User: The target is a CSD domain-containing protein from Kutzneria: MAEGTVTWWHGGKGYGFVCPDGGGPDLTVYFTQLRDGLTKLVQGDRVSYELVTTSKGPLVVNVRTAVDHERK
The starting antibody Fv, with VH and VL each numbered sequentially: VH: QVQLVESGGGVVQPGRSLRLSCAASGFEINLYMMHWVRQAPGKGLEWVAIIHQIADFEYYADSVKGRFTISRDNSKNTLHLQMNSLRAEDTAIYYCARMSFIFAPFAKKNNKQVWGQGTTVTVSS VL: QSVLTQPPSVSEAPRQRVTISCSGSSSNGGSYGVNWYQQFPGKAPKLLIYYNDNRASGVSDRFSGSKSGTSASLAISGLQSEDEAYYYCAALDRSTAIYVFGGGTKLTVL

A model of the two together, with the target as the first chain:
């Protein structure tokens, strides 16, 4: 499991990006991967996720609110 | 070494088309937000277009919507700008740039921008 | 059209401090912060300040940024002749996903 912060979300198109805590480029998230009743993300949200390699590059799957972290 | 090199500029008549290329080295272009930014002679910077990583969604400045198309070729690690129906006001140096959305808690990870040296487009009769 | 407004020029004597303002609506300078760029003639822009007040790697601490509401400022202390350049603010317009540059400010060191 990995954690990251939502950098941007397009509600109309149902996609956005997560900045991984471990570094590297921002990762693409589609609304179809939101779990636990989530329907959208908001910039600054803390999330947990799994990473899957695809032919178009890394994608984020099984996105959930990150547990029990202090917010800024 | 991370680098961007633009090419394809030139002199064209109004109404014609031109295709710019930007060759990337040292990183995979598909993993980053990529931009075109232009600067008319003696004028300021004007953002032109962005293509988002992986998802290939594109956004354009109002001044170029419907005429310009940003794209990338991942197999050649190259960004493109197709410019149709060119006008005199499109005369500029065109830069390609790697620029992320920056949000303070993690900005140090994504604050490294890369800019090319630009390619010149002149639209005149 | 630019929605970030900068003065067209500012000037100040060597070793003094100058500020360059950048004004815009909250949608233009809000959620993604304001970046500042330095550009010398014939060169590509260089990022100085990102997300309001963070210096880019290798940028002198003579450069600082701040933001209050929809207004941002770049301050340059200890002015040197090599600081003569154009300075641009920029921000992402959250509502349109459009990146916007200010009109630019020419800094002259007297």
């Amino acid at each position: 499991m990995a954690e990251g912060t939502v950098t941007w979300w397009h509600g109309g198109k149902g996609y956005g990006f997560v900045c991984p805590d471990g570094g590297g480029p921002d990762l693409t998230v589609y609304f179809t991967q939101l779990r636990d009743g989530l329907t959208k993300l908001v910039q600054g949200d803390r999330v947990s996720y799994e990473l899957v390699t695809t032919s178009k590059g890394p994608l984020v799957v099984n996105v959930r609110t990150a547990v029990d972290h202090e917010r800024k | 070494q991370v680098q961007l090199v633009e090419s394809g500029g030139g002199v064209v008549q109004p109404g014609r088309s031109l295709r710019l290329s930007c060759a990337a080295s040292g990183f995979e272009i598909n993993l980053y937000m990529m931009h075109w930014v232009r600067q008319a002679p003696g004028k300021g910077l004007e953002w032109v277009a962005i293509i988002h990583q992986i998802a290939d969604f594109e956004y354009y400045a109002d001044s170029v919507k419907g005429r310009f198309t940003i794209s990338r070729d991942n197999s050649k690690n190259t960004l493109h700008l197709q410019m149709n129906s060119l006008r005199a006001e499109d005369t500029a140096i065109y830069y390609c740039a790697r620029m992320s959305f920056i949000f303070a808690p993690f900005a140090k990870k994504n604050n490294k921008q890369v800019w090319g040296q630009g390619t010149t487009v002149t639209v005149s009769s | 059209q630019s929605v970030l407004t900068q003065p067209p020029s500012v000037s100040e004597a060597p070793r003094q401090r100058v500020t360059i303002s950048c004004s815009g609506s909250s949608s233009n300078g809000g959620s993604y912060g304001v970046n500042w760029y330095q550009q010398f003639p014939g060169k590509a822009p260089k990022l100085l300040i990102y997300y309001n007040d963070n210096r880019a790697s290798g940028v002198s601490d003579r450069f600082s940024g701040s933001k209050s509401g929809t207004s941002a400022s770049l301050a340059i202390s200890g002015l040197q002749s090599e600081d003569e350049a154009y300075y641009y603010c920029a921000a992402l317009d959250r509502s349109t996903a459009i990146y916007v540059f200010g009109g630019g400010t020419k800094l002259t060191v007297l």

Advisor: All structures and binding changes here are computed predictions, not measurements.

User: The first step mutates F to Y at VH position 106 and A to Y at VL 97. F106, in CDR-H3, rests on target T5, T7 and C19; A97, in CDR-L3, grazes target W8. What affinity change is expected?

Advisor: A predicted increase, making this the template. VH Y106 keeps only T5, while VL Y97 lies against target W8 and H10. Its ring plausibly covers aromatic surface that alanine hardly reaches, though either mutation could be responsible.

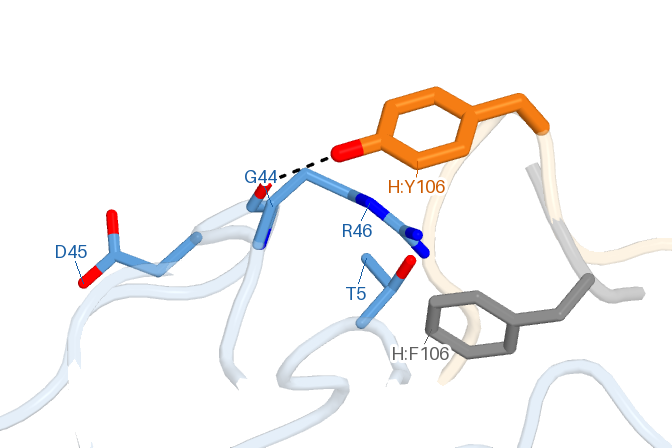
F to Y at VH 106 near target T5 and R46, with the old side chain gray, the new orange and the target blue. Throughout, dashed lines are the polar contacts of just the one model drawn; some don't hold up in repeat predictions, and the text doesn't count them.

User: Evaluate L to T at VH 31 with A to S at VH 104. L31, in CDR-H1, contacts target P25 and P58; A104, in CDR-H3, brushes Q43.

Advisor: Predicted affinity decreases, so the template stays. S104 hydrogen-bonds to target T5 and meets C19, but T31 loses P58, and the binder shifts, breaking VH H52's hydrogen bond to target Y15. Threonine may be too short and polar for these prolines.

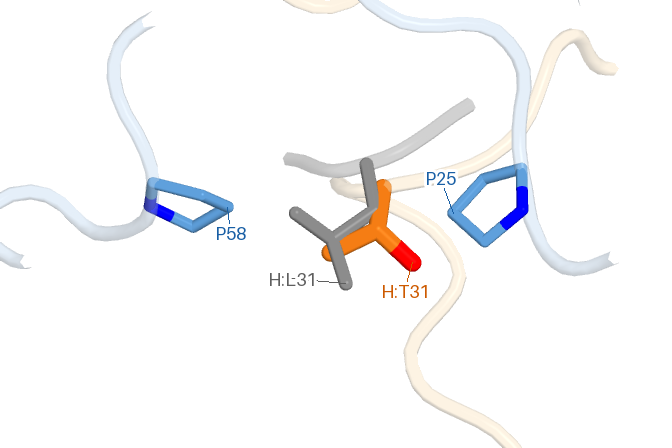
L to T at VH 31, with target P25 and P58.

User: How is the interaction altered by M to F at VH 33, I to V at VH 54 and I to G at VH 102? M33 touches target F17; I54, in CDR-H2, touches T28, K56 and G57; I102 has no stable contact.

Advisor: It is predicted to be enhanced, and this becomes the template. In a shifted pose, F33 keeps target F17, V54 sits against Y15, F17 and T28, and G102 skims T7. Better hydrophobic cover of the aromatic strands may explain it, but the mutations share the credit.

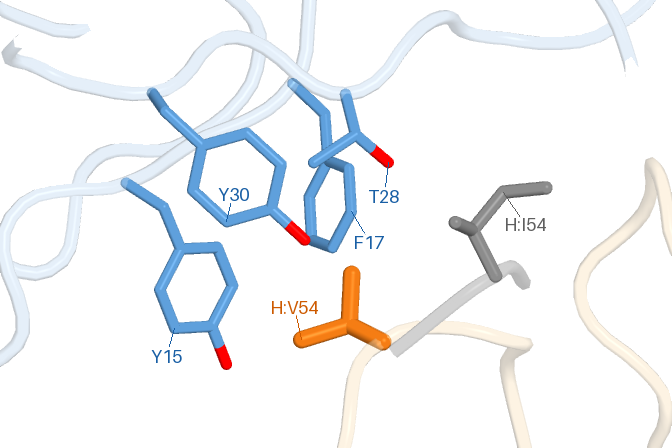
I to V at VH 54, with target Y15, F17, T28 and Y30.

User: What is expected from Y to I at VH 32 and H to W at VH 52? Y32 leans on target P25; H52, in CDR-H2, lightly touches F17 and T28.

Advisor: A large predicted decrease, with no reliable bound arrangement. Tryptophan may crowd the interface, and isoleucine lacks a flat ring to lay against proline.

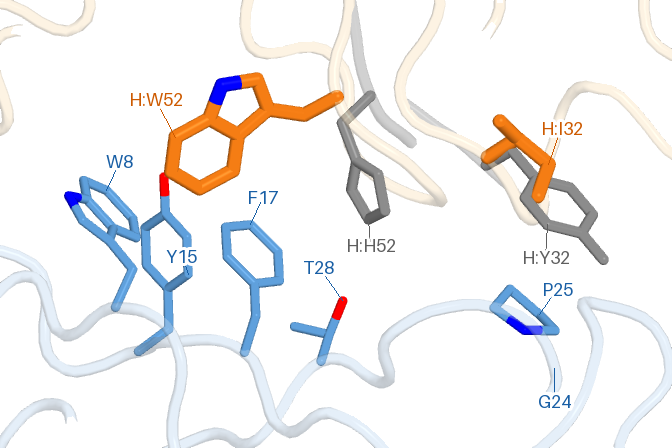
Y to I at VH 32 and H to W at VH 52, overlaid on the template pose near target F17 and P25.

User: Evaluate F to Y at VH 103 with Y to F at VH 106. F103 shares a backbone hydrogen bond with target T7; Y106 now contacts T5, T7 and C19.

Advisor: Modelled affinity decreases. Y103 only grazes target T7 and Q43, and F106 only T5. Moving a hydroxyl from one ring to the other seems to loosen CDR-H3 from this strand.

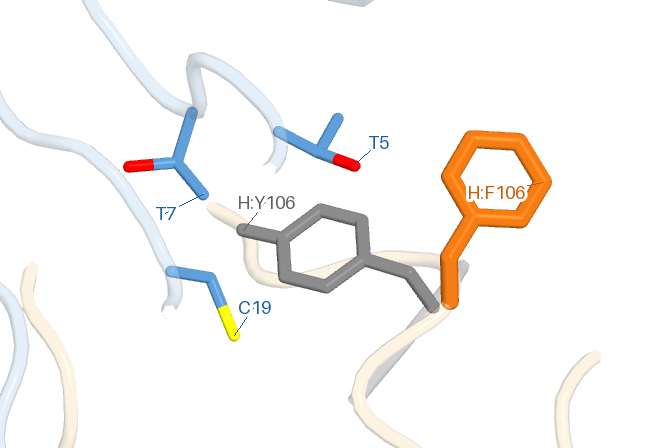
Y to F at VH 106, with target T5, T7 and C19.

User: How do Y to P at VH 59 and N to L at VH 110 alter the interaction? Y59 brushes target K13; N110, in CDR-H3, touches C19 and hydrogen-bonds to G24's backbone.

Advisor: It is predicted to be diminished. Neither replacement holds a contact, and VH Y106 loses target T5. Leucine's side chain cannot hydrogen-bond, and proline may distort CDR-H2.

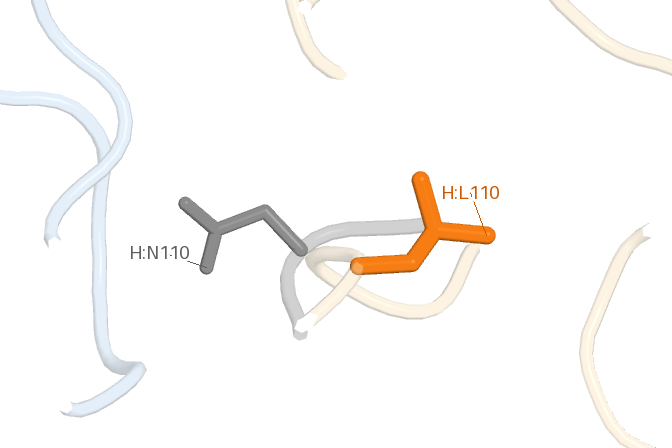
N to L at VH 110, with no target residue close enough to draw.

User: What is expected from Y to D at VH 32 and Y to H at VL 97? These tyrosines rest on target P25 and W8, respectively.

Advisor: A steep predicted drop, and no dependable pose. Both mutations shrink a side chain lying on a nonpolar ring, and aspartate may also clash in charge with target D26.

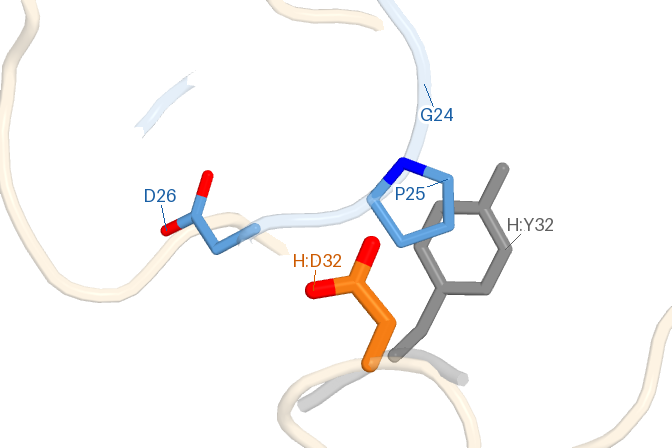
Y to D at VH 32, with target G24, P25 and D26.

User: Evaluate Y to I at VH 106, N to D at VH 110 and S to G at VL 31. Y106 covers target T5, T7 and C19, N110 engages C19 and G24, and S31, in CDR-L1, has no regular partner.

Advisor: Computed affinity decreases. VL G31 gains a backbone hydrogen bond to target Q43, but I106 and D110 both disengage. Isoleucine probably lacks the reach, and aspartate, like leucine, lacks asparagine's side-chain hydrogen-bond donor.

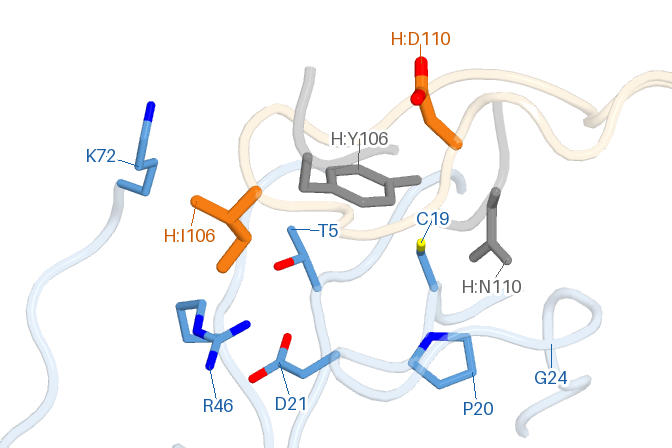
Y to I at VH 106 and N to D at VH 110, near target T5, C19 and G24.

User: How do A to P at VH 55 and A to S at VH 104 alter the interaction? Neither alanine contacts the target consistently in this template.

Advisor: The prediction is an enhanced interaction, giving a new template. P55 skims target Y30, and S104 hydrogen-bonds to T5 while touching C19. VH F101 gains a backbone hydrogen bond to target D26, and VH Y106 trades T5 for R46. Serine may anchor CDR-H3 while proline stiffens CDR-H2. The same serine accompanied a loss in step two, so its partner mutation or the template evidently matters.

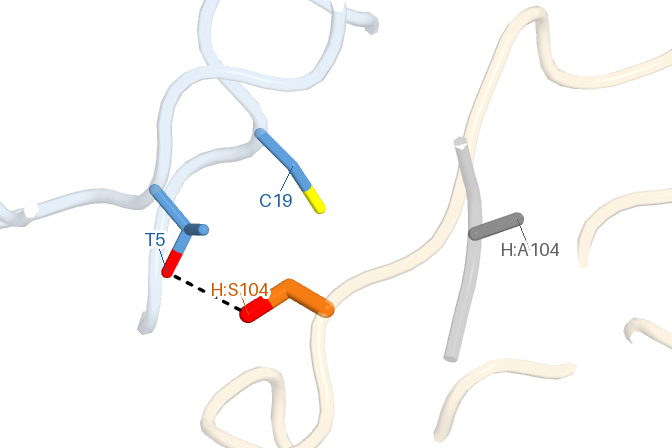
A to S at VH 104, with target T5 and C19.

User: What is expected from V to R at VH 54 and Y to K at VL 51? V54 sits on target Y15, F17 and T28; Y51, in CDR-L2, grazes Q43.

Advisor: A predicted decrease. K51 still grazes Q43. R54 reaches target Y30, K56 and L59 and hydrogen-bonds to T28, T54 and P58, but leaves Y15 and F17, while VL R94 loses target W8. The polar contacts may not repay the cost of burying a charge beside K56.

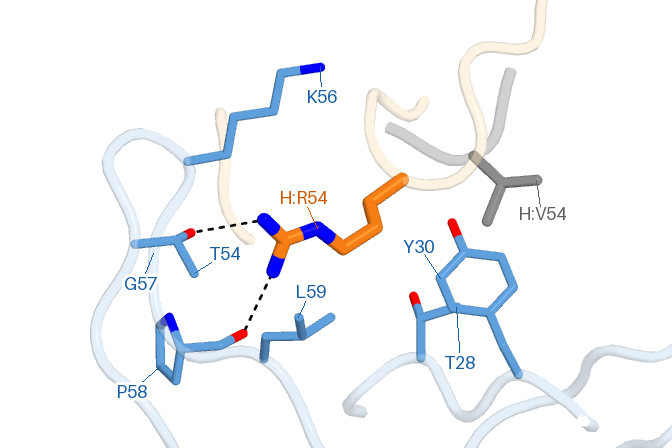
V to R at VH 54, with target T28, Y30, T54 and K56.

User: Evaluate H to F at VH 52, Q to N at VH 53 and F to D at VH 57. H52 and F57 touch target F17; Q53 brushes K56.

Advisor: Predicted affinity falls sharply. F52 meets target W8, Y15 and F17, N53 hydrogen-bonds to K56's backbone, and D57 forms a salt bridge with K13 and a hydrogen bond with Y15. VH V54 loses both Y15 and F17, but the contacts hardly explain so large a fall.

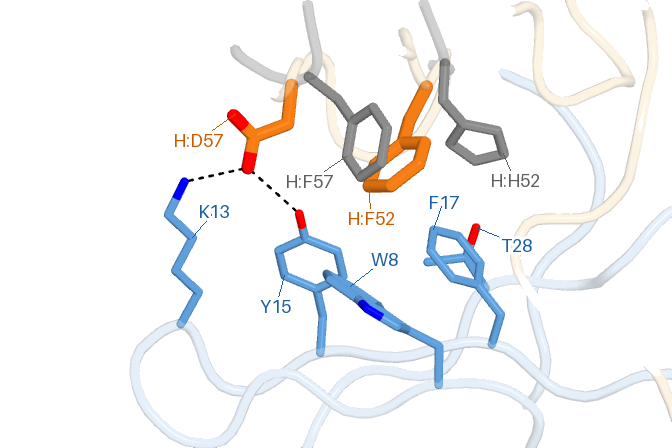
H to F at VH 52 and F to D at VH 57, with target W8, K13, Y15 and F17.

User: How do H to F at VH 52 and G to I at VL 33 alter the interaction? H52 touches target F17; G33, in CDR-L1, has no stable contact.

Advisor: It is greatly diminished in the prediction. I33 reaches target Q43 and F52 again meets W8, Y15 and F17, but the pose shifts and VH V54 and F57 both lose F17. The phenyl ring may displace its neighbors.

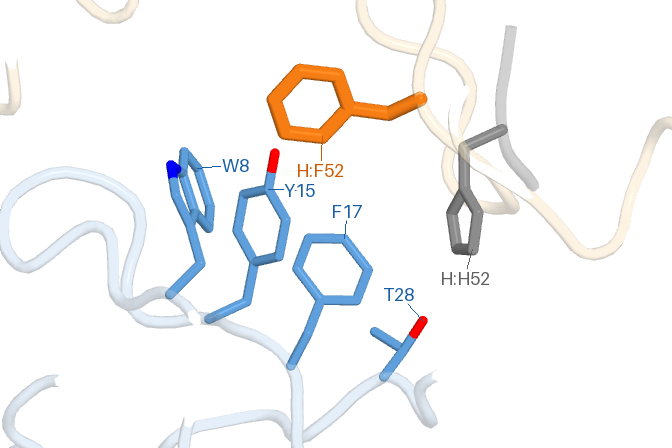
H to F at VH 52, with target W8, Y15, F17 and T28.

User: What is expected from F to D at VH 57, which touches target F17, with G to I at the uncontacted VL 33?

Advisor: No predicted change to speak of, so the template stays. D57 pairs with target K13 and hydrogen-bonds to Y15, and I33 meets Q43. As the binder shifts, VH V54 loses its contacts while VH H52 hydrogen-bonds to Y15, perhaps compensating. Since these mutations are tolerated together, F52 is the likely culprit in the previous two steps.

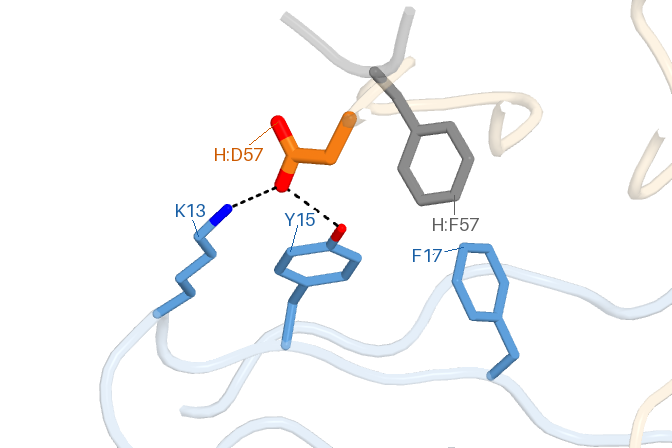
F to D at VH 57, with target K13, Y15 and F17.

User: Evaluate H to F at VH 52 with F to L at VH 101. Both touch target F17; F101, in CDR-H3, also contacts W8 and makes a backbone hydrogen bond to D26.

Advisor: Expected affinity decreases greatly, and no credible pose emerges. Leucine may bridge the target's rings poorly, but F52 could account for the loss by itself.

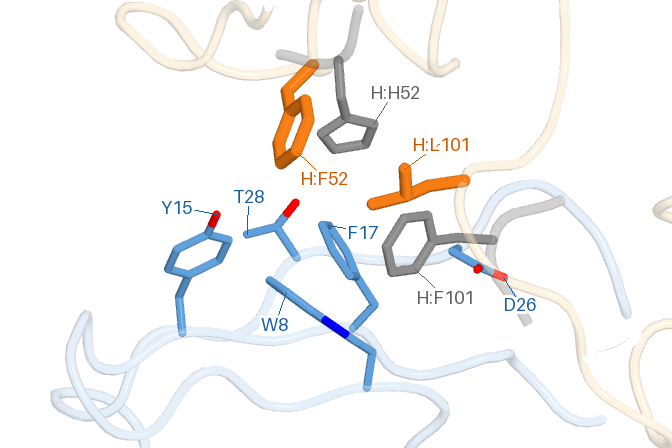
H to F at VH 52 and F to L at VH 101, near target W8, F17 and D26.

User: How is the interaction altered by those same two mutations plus Y to N at VL 32, a CDR-L1 residue currently without a steady partner?

Advisor: Again it is predicted to be far weaker than the template's, with no trustworthy pose. N32 offers no rescue, and its own effect is hidden.

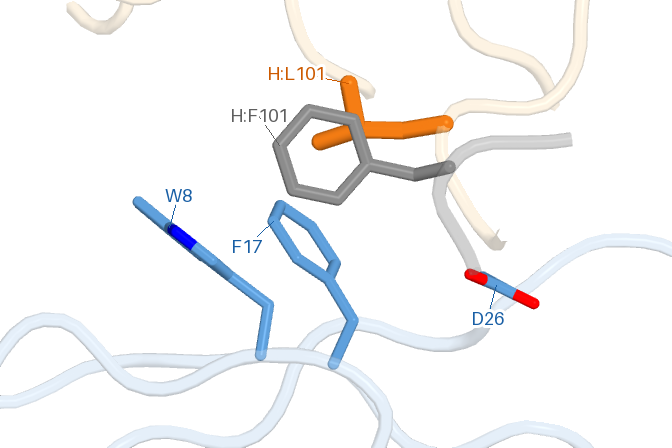
F to L at VH 101, with target W8, F17 and D26.

User: What is expected from H to F at VH 52 and Q to N at VH 53, which touch target F17 and, lightly, K56?

Advisor: A large predicted decrease, without a settled pose. Every replacement of H52 accompanies a severe loss, suggesting that its smaller, polar ring suits this spot, although it is never mutated alone.

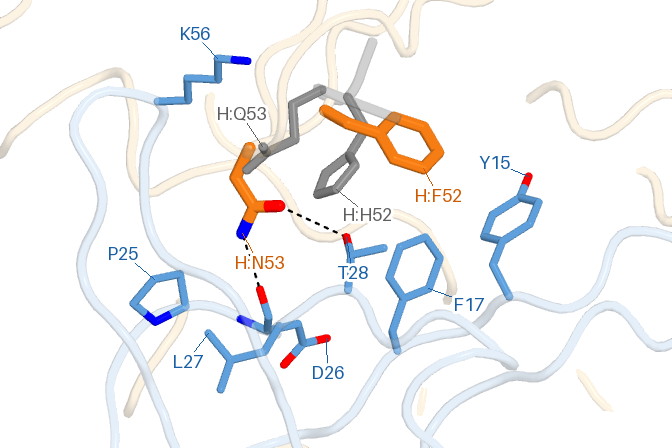
H to F at VH 52 and Q to N at VH 53, near target F17, T28 and K56.

User: Which design is best overall, and what does this target want?

Advisor: The template from step nine, predicted to bind far better than the start: VH: QVQLVESGGGVVQPGRSLRLSCAASGFEINLYFMHWVRQAPGKGLEWVAIIHQVPDFEYYADSVKGRFTISRDNSKNTLHLQMNSLRAEDTAIYYCARMSFGFSPYAKKNNKQVWGQGTTVTVSS VL: QSVLTQPPSVSEAPRQRVTISCSGSSSNGGSYGVNWYQQFPGKAPKLLIYYNDNRASGVSDRFSGSKSGTSASLAISGLQSEDEAYYYCAALDRSTYIYVFGGGTKLTVL

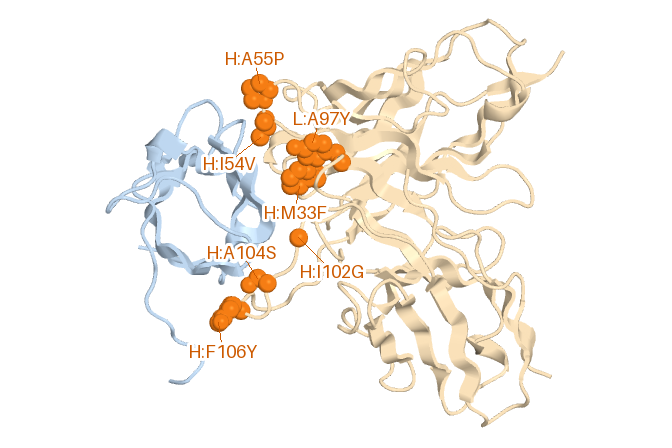
The final complex, with the target pale blue, the binder pale orange and mutated side chains as orange spheres.

The predictions favor hydrophobic and aromatic cover of target W8, Y15 and F17: VH F33, V54 and F101 and VL Y97, with histidine retained at VH 52. VH L31 and Y32 suit target P25. In CDR-H3, they favor a small hydrogen-bonding serine at 104 against target T5, tyrosine at 106 and asparagine at 110, alongside backbone bonds from VH F101 and K108 to target D26 and D21. VL R94 adds contact with target W8 and a hydrogen bond to Q43, while VH 57 appears more forgiving.

Because mutations come in groups, these preferences are inferences. The predictions argue against larger, greasier rings at VH 52, losing the ring at VH 32, and arginine at VH 54, however many new contacts a replacement seems to offer.